# Mutations in a minibinder designed against a phage tail tip lysozyme

The target was a phage tail tip lysozyme from Novosphingobium, possibly a single domain of it.

Target sequence: MPNFIRLAPAIMGDLIIAFELTPVQAAAIVGNLGTESANFTAYHERGQAENKGGYGWAQWTGPRRKTFFAWADAHHLQRDSEAASLGYLEHELNTSYRRSITTLKKQSDLNKATHAFMISFEGPGIPNEADRQNHARIALAEYNRLHPVGSH

Starting binder sequence: QPPFDFEKAFRDRNRTFGSLEEFFDFLLRNYYAEAGSDTEALIEALKGFTQEEARAILREVRRRAAAQ

Here is the predicted structure of the unmutated complex.
């Protein structure tokens, strides 16, 4: 968890600004990514051939992976970089997955927000939803620790 | 997809910084602050920009950070 805890607040801040999310809603996204990316440590899905498997923090596969690679190349970003993964995530959420954001923005409960994003954006074959919700809880707690109400 | 025109966005919206480079230097410092992101400083710096502009600017901040 140390790598996830270190990176989650900055990624949440980015998403809050980019989409005018609440911290709960941003934590729901980051919780899903933490599960998909093994705490932001993995880009290529482990045990897969070079041209197969998920890639990036959202574990993009098939046609989405191909589009992700083309997008990263067009933006002069390494495929295995934070900038590529977070940038392409925001690109999809502003284009073909815009509905994932509008659905997420209806949520005020962390577990329901995490579920809504998992269903609308990730669509995993093996949900592992409890792990996503645990990651979201940890991300939100760390964000709030760094941004307390009435802090100096 | 055409490249985002940061100079135009900065020229149109900026009220605080002396240059585009000073603006990005400020954003970089506050995006990767030692104690985590300073989201409030980033929000204030991006206040006058549209959401599309803010997303493009944050994408460029991440790109510059990766090049370091």
């Amino acid at each position: 968890m140390p790598n996830f805890i270190r990176l989650a607040p900055a990624i949440m801040g980015d998403l809050i600004i980019a989409f005018e999310l609440t911290p709960v809603q941003a934590a729901a996204i980051v919780g899903n990514l933490g599960t998909e990316s093994a705490n932001f440590t993995a880009y290529h899905e482990r045990g897969q051939a070079e041209n197969k498997g998920g890639y990036g923090w959202a574990q993009w596969t098939g046609p989405r992976r191909k589009t992700f690679f083309a997008w990263a190349d067009a933006h002069h970003l390494q495929r295995d970089s934070e900038a590529a993964s977070l940038g392409y995530l925001e690109h999809e959420l502003n284009t073909s997955y815009r509905r994932s954001i509008t659905t997420l923005k209806k949520q005020s409960d962390l577990n329901k927000a995490t579920h809504a994003f998992m269903i609308s954006f990730e669509g995993p074959g093996i949900p592992n939803e409890a792990d996503r919700q645990n990651h979201a809880r940890i991300a939100l707690a760390e964000y709030n620790r760094l941004h307390p109400v009435g802090s100096h | 997809q055409p490249p985002f025109d940061f100079e135009k966005a900065f020229r149109d919206r900026n009220r605080t910084f002396g240059s585009l480079e000073e603006f990005f230097d400020f954003l970089l410092r506050n995006y990767y602050a030692e104690a985590g992101s300073d989201t409030e400083a980033l929000i204030e710096a991006l206040k006058g920009f549209t959401q599309e502009e803010a997303r493009a600017i944050l994408r460029e901040v991440r790109r510059r950070a990766a090049a370091q």

Every structure and binding outcome described here was predicted computationally rather than measured.

## Design 1: A35L, R55N, R62Y

In the starting binder, loop residue A35 grazed target L146. On helix 4, R55 hydrogen-bonded to target N94 and the A18 backbone and lay against F19, while R62 formed salt bridges with target D14 and E90 and rested on L86.

The modelled interface deteriorated, and the starting binder remained the running best. The variant could not be placed reliably, plausibly because asparagine and tyrosine could not reproduce the arginines' long, charged reach.

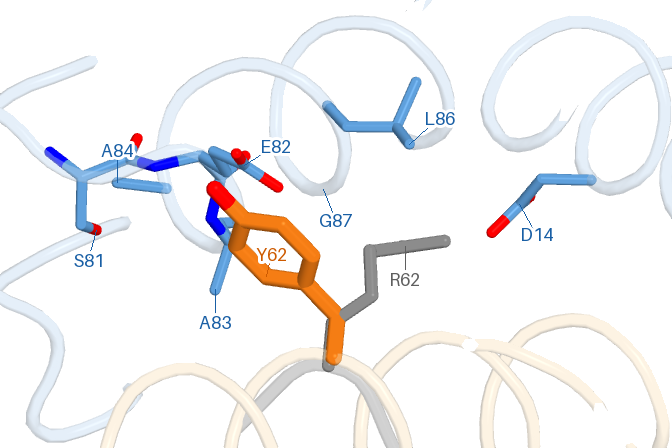
R62Y overlaid on the earlier pose near target D14 and L86, with the old side chain gray, the new one orange and target residues blue. The close-ups each come from a single predicted structure, whose polar contacts are dashed; only those that persist from model to model count as bonds in the text.

## Design 2: S37F, E40Q, I43K

Binder loop residue S37 touched target A10 and made a backbone hydrogen bond to H147. On helix 3, E40 had no steady partner and I43 leaned on target I17.

The predicted gain was large, and this design became the running best. F37 kept the backbone bond and spread across target A10, G13, D14 and I17; Q40 met target H152, and K43 still touched I17. Some contacts disappeared, including the hydrogen bond from binder Y32 to target E82. The phenyl ring probably covered helix surface left exposed by the target's small alanine and glycine, although its contribution was not isolated.

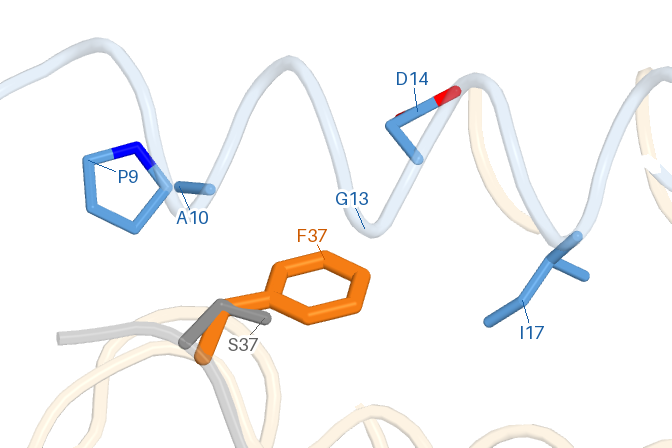
S37F beside target A10, G13, D14 and I17.

## Design 3: L28D, A33G, A65L

Binder L28 (helix 2), A33 (loop) and A65 (helix 4) had no lasting contact with the target.

By the model, this design was far less likely to bind, and it was discarded. The new residues also stayed clear of the target, and added packing by binder Y32 and L58 did not explain the loss. A charge in place of leucine may have destabilized the binder's own fold.

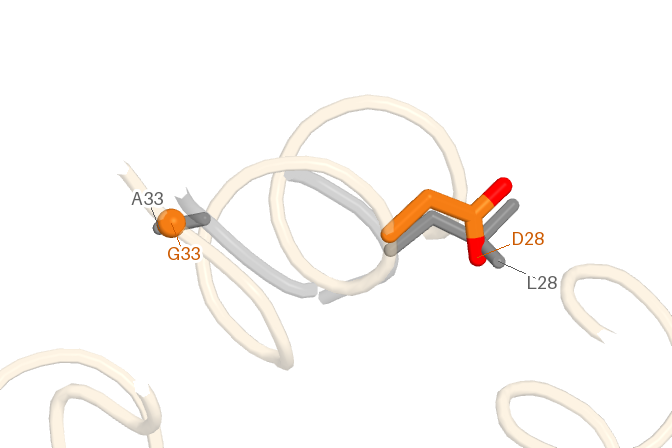
L28D and A33G, with no target residue near enough to draw.

## Design 4: F37Y, D38F, R55N

Binder F37 covered the target patch around G13, its loop neighbor D38 had no steady partner, and R55 engaged target A18, F19 and N94.

These mutations were expected to hurt badly and were dropped. No dependable binding geometry emerged. A hydroxyl on the packed ring, or a shorter side chain at position 55, could have been responsible.

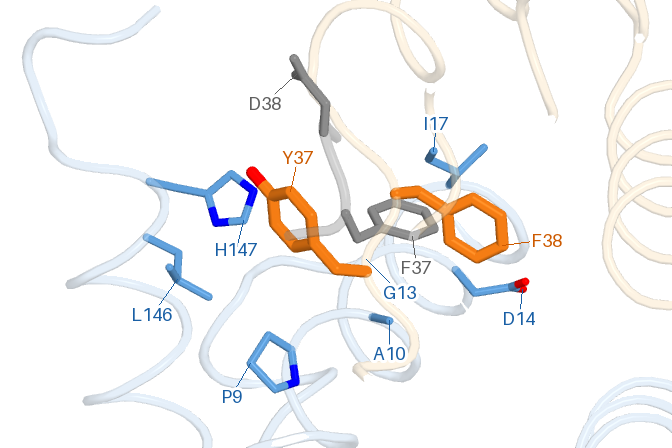
F37Y and D38F overlaid on the earlier pose near target A10, G13, I17 and H147.

## Design 5: P2A, F37T, G48P

Binder loop residues P2 and G48 made no persistent target contact, whereas F37 lay along the target helix from A10 to I17.

A large predicted loss left design 2 as the running best. The model could not settle the variant on the target. Threonine probably covered less surface than the ring, and proline may have strained a loop that relied on glycine's flexibility.

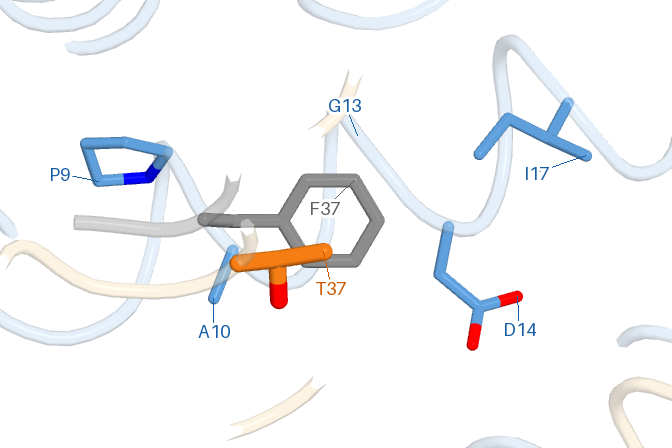
F37T beside target A10, G13, D14 and I17.

## Design 6: F37Y, R55L, L58M

Binder F37 and helix 4 residue L58 both touched target I17, and R55 hydrogen-bonded to target A18 and N94.

The modelled interface deteriorated sharply, and nothing was retained. The variant's position was uncertain. A leucine side chain could not supply arginine's hydrogen bonds, a possible cause, but F37Y again arrived with a mutation at position 55, so their effects could not be separated.

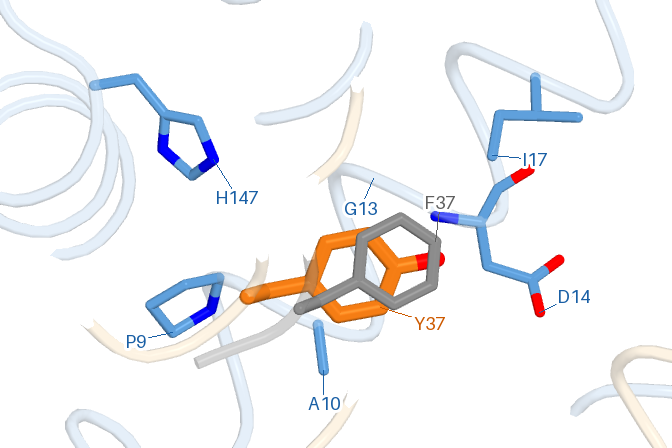
F37Y beside target A10, G13, I17 and H147.

## Design 7: F37S, K43I, R62V

Binder F37 and K43, both in contact with target I17, reverted to their starting identities. R62 had paired with target D14 and E90.

The combination was rejected as much less likely to bind, by the model. It yielded no reliable complex. Because the starting binder had docked with S37 and I43, removal of the salt bridges probably compounded the loss of the ring.

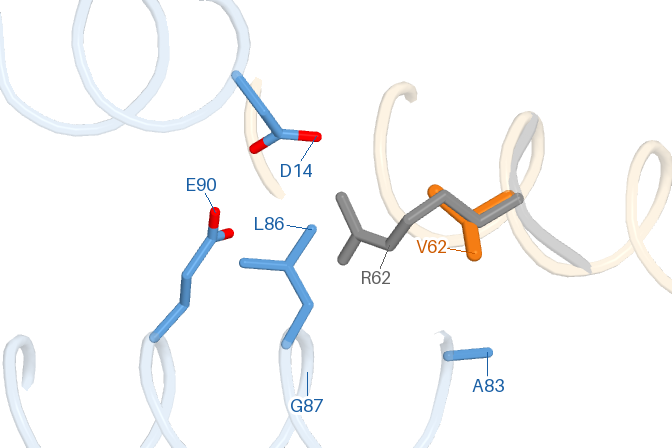
R62V overlaid on the earlier pose near target D14, L86 and E90.

## Design 8: D12E, N30K, A54K

Binder D12, N30 and A54, on helices 1, 2 and 4 respectively, all lacked steady target contacts.

The modelled interface improved, and all three mutations entered the running best. K54 brushed target I17, while E12 and K30 remained uninvolved. So little new contact did not account for the gain; better helix formation by glutamate and lysine than by aspartate and asparagine was one possibility.

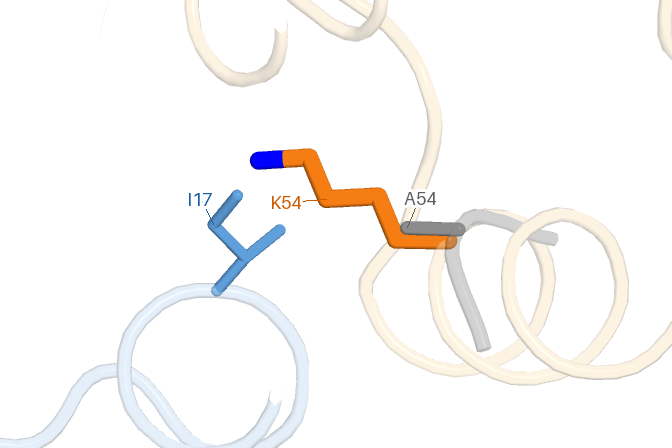
A54K beside target I17.

## Design 9: T39Y, Q51R, R62L

On helix 3, binder T39 touched target I17 and hydrogen-bonded to Y143 and H147. On helix 4, Q51 bonded to the target backbone at I17 and A18 and lay against E20, while R62 bridged target D14 and E90.

The result was a large predicted loss, so design 8 stood. No trustworthy placement was found, perhaps because polar anchors across the site had been replaced at once.

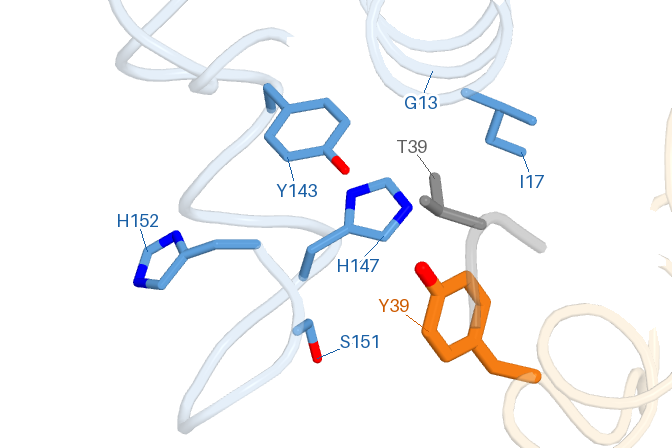
T39Y overlaid on the earlier pose near target I17, Y143 and H147.

## Design 10: L42M, Q51S, A66D

Binder L42, on helix 3, skimmed target I17, and Q51 held the target backbone at I17 and A18. A66, late in helix 4, had no steady partner.

This set was expected to hurt and was not kept. M42 settled against target I17 and binder L58 reached A18, but S51 only grazed target E20, as D66 did S81 and A83. Serine was probably too short for the backbone hydrogen bonds, and the extra packing apparently did not compensate.

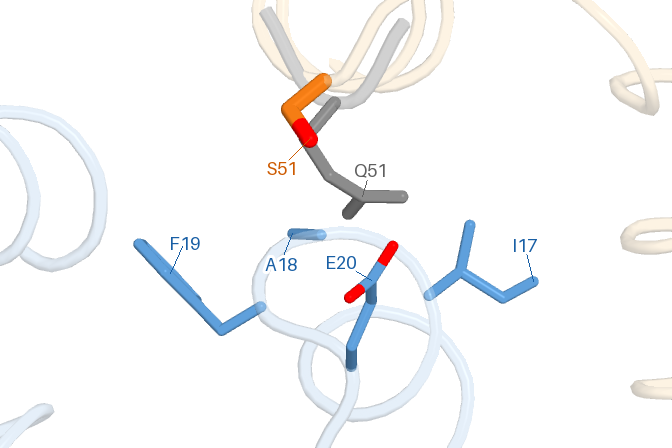
Q51S beside target I17, A18, F19 and E20.

## Design 11: T39Y, K43D, R62H

Binder T39 bonded to target Y143 and H147, K43 rested on target I17, and R62 paired with target D14 and E90.

Binding became far less likely in the model, and the running best was unchanged. The variant had no well-defined position. Tyrosine may have crowded the threonine's site, aspartate offered little nonpolar surface, and the shorter, mostly neutral histidine was probably a poor substitute for arginine.

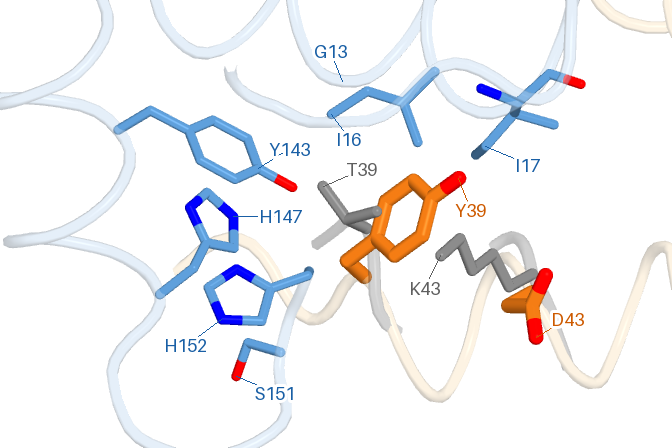
T39Y and K43D overlaid on the earlier pose near target I17, Y143 and H147.

## Design 12: Y31H, Q51K, R59M

Binder Y31, on helix 2, both hydrogen-bonded to and lay against target D14. Q51 bonded to the target backbone, and R59, on helix 4, touched target W71.

The modelled interface deteriorated greatly, and the design was set aside. H31 kept the bond to D14 without the packing, M59 touched target W71 and H75, and K51 traded its backbone bonds for a salt bridge with target E20. The new charge pair may have been worth less than what glutamine and tyrosine had provided.

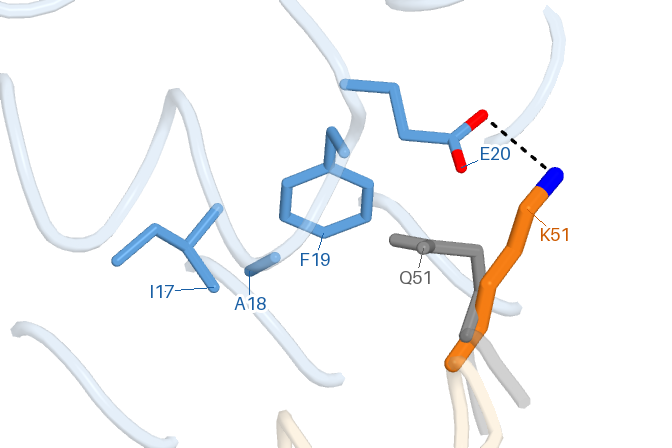
Q51K beside target I17, A18, F19 and E20.

## Design 13: F37K, R62Y, A66I

Binder F37 covered the target surface around G13, R62 engaged target D14, E90 and L86, and A66 had no regular contact.

A predicted loss followed, and the mutations were dropped. The binder docked differently: K37 had no steady partner, Y62 met target R6, P9 and L146 and hydrogen-bonded to E142, and I66 touched L146. Without the phenyl ring and the salt bridges, the original arrangement was presumably no longer favored.

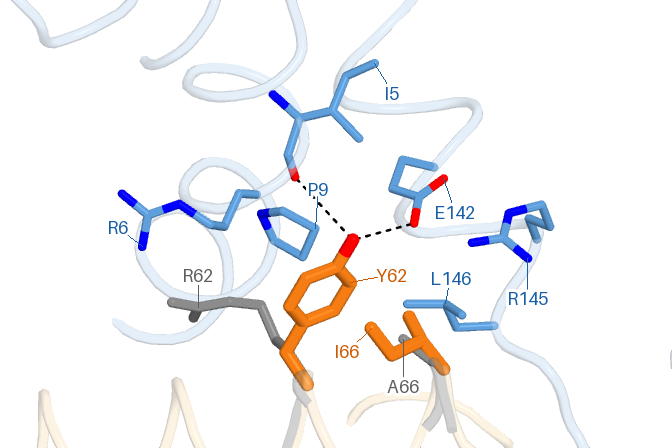
R62Y and A66I near target R6, P9, E142 and L146, with the old binder overlaid on the new pose.

## Design 14: L42A, K43N, Q51H

All three binder positions met target I17: L42 lightly, K43 by packing, and Q51 through hydrogen bonds to the backbone there and at A18.

The mutations were expected to hurt severely, and design 8 remained the running best. The model gave no reliable arrangement. Shorter side chains may have uncovered I17, and histidine may have missed glutamine's bonding geometry.

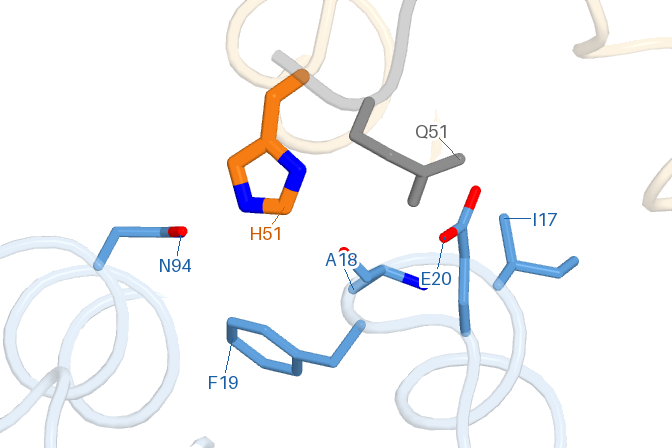
Q51H beside target I17, A18, E20 and N94.

## Design 15: E21R, A33G, Q40Y

In the running best, binder E21 (helix 2), A33 and Q40 had no steady target contact; Q40 no longer consistently met target H152.

The design was more likely to bind, by the model, and became the running best. Y40 lay against target H147 and H152 and hydrogen-bonded to the H147 backbone. Binder T39 added a backbone bond to H147, and binder E52 bonded to target N94. Tyrosine was the likeliest contributor, though it was not tested alone. The presence of A33G here suggested that it had not by itself caused the loss in design 3.

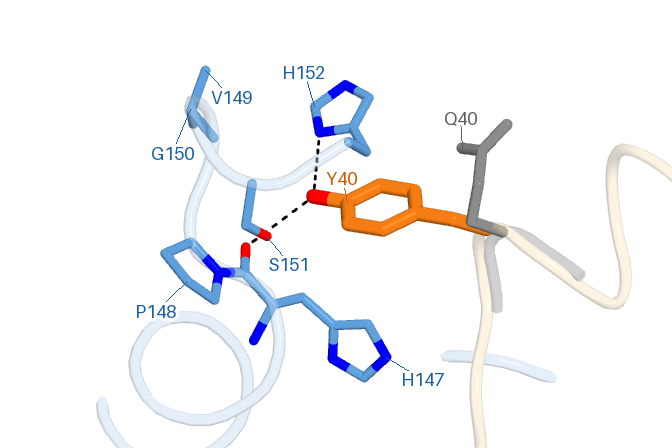
Q40Y beside target H147, P148 and H152.

## Design 16: F37Q, Y40Q, E52A

Binder F37 spanned target A10, G13, D14 and I17, Y40 engaged target H147 and H152, and E52, on helix 4, bonded to target N94.

The outcome was a predicted loss, and design 15 was retained. Q37 contacted only target A10, bonding to its backbone; Q40 skimmed target S151 and H152, and A52 had no partner. Binder T39 also lost its bond to target Y143 and its backbone bond to H147. Flexible amides probably replaced the broad aromatic surfaces poorly.

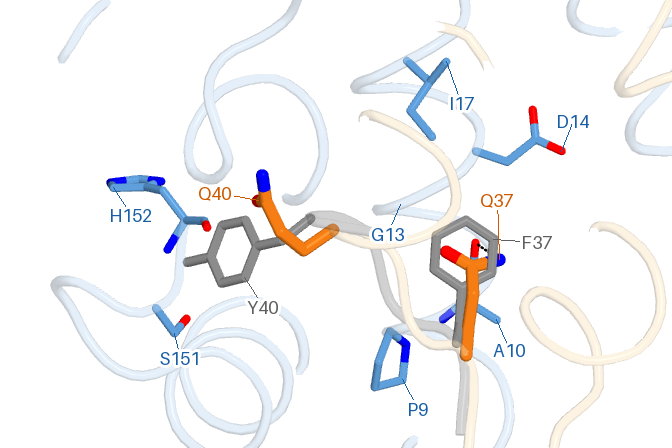
F37Q and Y40Q near target A10, I17, S151 and H152.

## Design 17: F37L, L58Y, R62K

Binder F37 and L58 both pressed against target I17, and R62 bridged target D14 and E90.

The modelled interface deteriorated markedly, and the mutations were not adopted. The variant could not be docked with confidence. Preserving hydrophobicity at position 37 and charge at position 62 may have been insufficient without the original shapes, or the bulkier Y58 may have obstructed the fit.

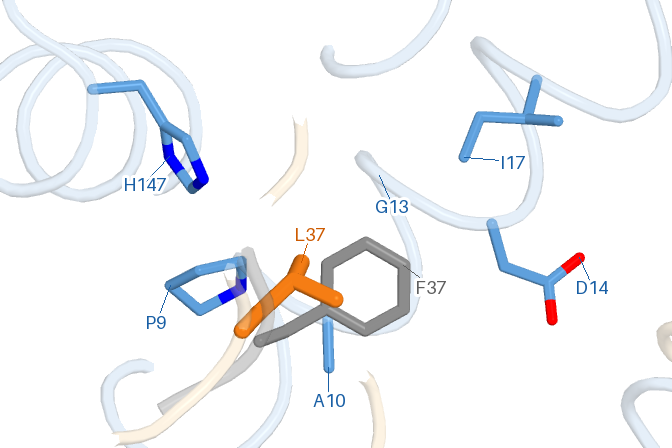
F37L overlaid on the earlier pose near target A10, G13, D14 and I17.

## The final binder and what the predictions favored

Design 15 was the overall best, with a confidently modelled interface and a large predicted gain over the start. It carried D12E, E21R, N30K, A33G, S37F, E40Y, I43K and A54K.

Final binder sequence: QPPFDFEKAFRERNRTFGSLREFFDFLLRKYYGEAGFDTYALKEALKGFTQEEKRAILREVRRRAAAQ

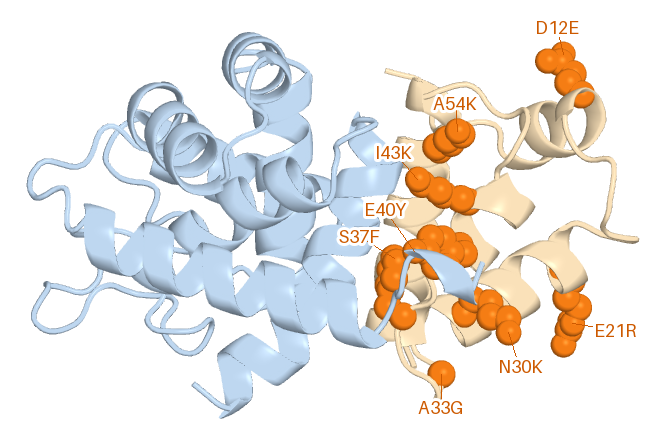
The final complex, with the target pale blue, the binder pale orange and side chains that differ from the start as orange spheres.

Because mutations always came in groups, preferences at single positions remained inferences. The predictions favored covering the target helix from A10 to I17 with phenylalanine at binder position 37, while binder T39, K43, K54 and L58 surrounded target I17. Nearby, they favored a small hydroxyl side chain, T39, for target Y143 and H147, and an aromatic one, Y40, against target H147 and H152.

Around this packing, the model preferred polar side chains with long reach: binder Q51 and R55 for the target backbone at I17 and A18, and R62 between the target's acidic D14 and E90. Binder Y31, E52 and R59 added contacts with target D14, N94 and W71, respectively.

Every design that replaced binder F37, Q51, R55 or R62 brought a predicted loss, even with similar chemistry or new contacts. The predictions thus favored keeping those residues and, more tentatively, avoiding bulk at binder position 39, short polar side chains at 43 and a charge at 28.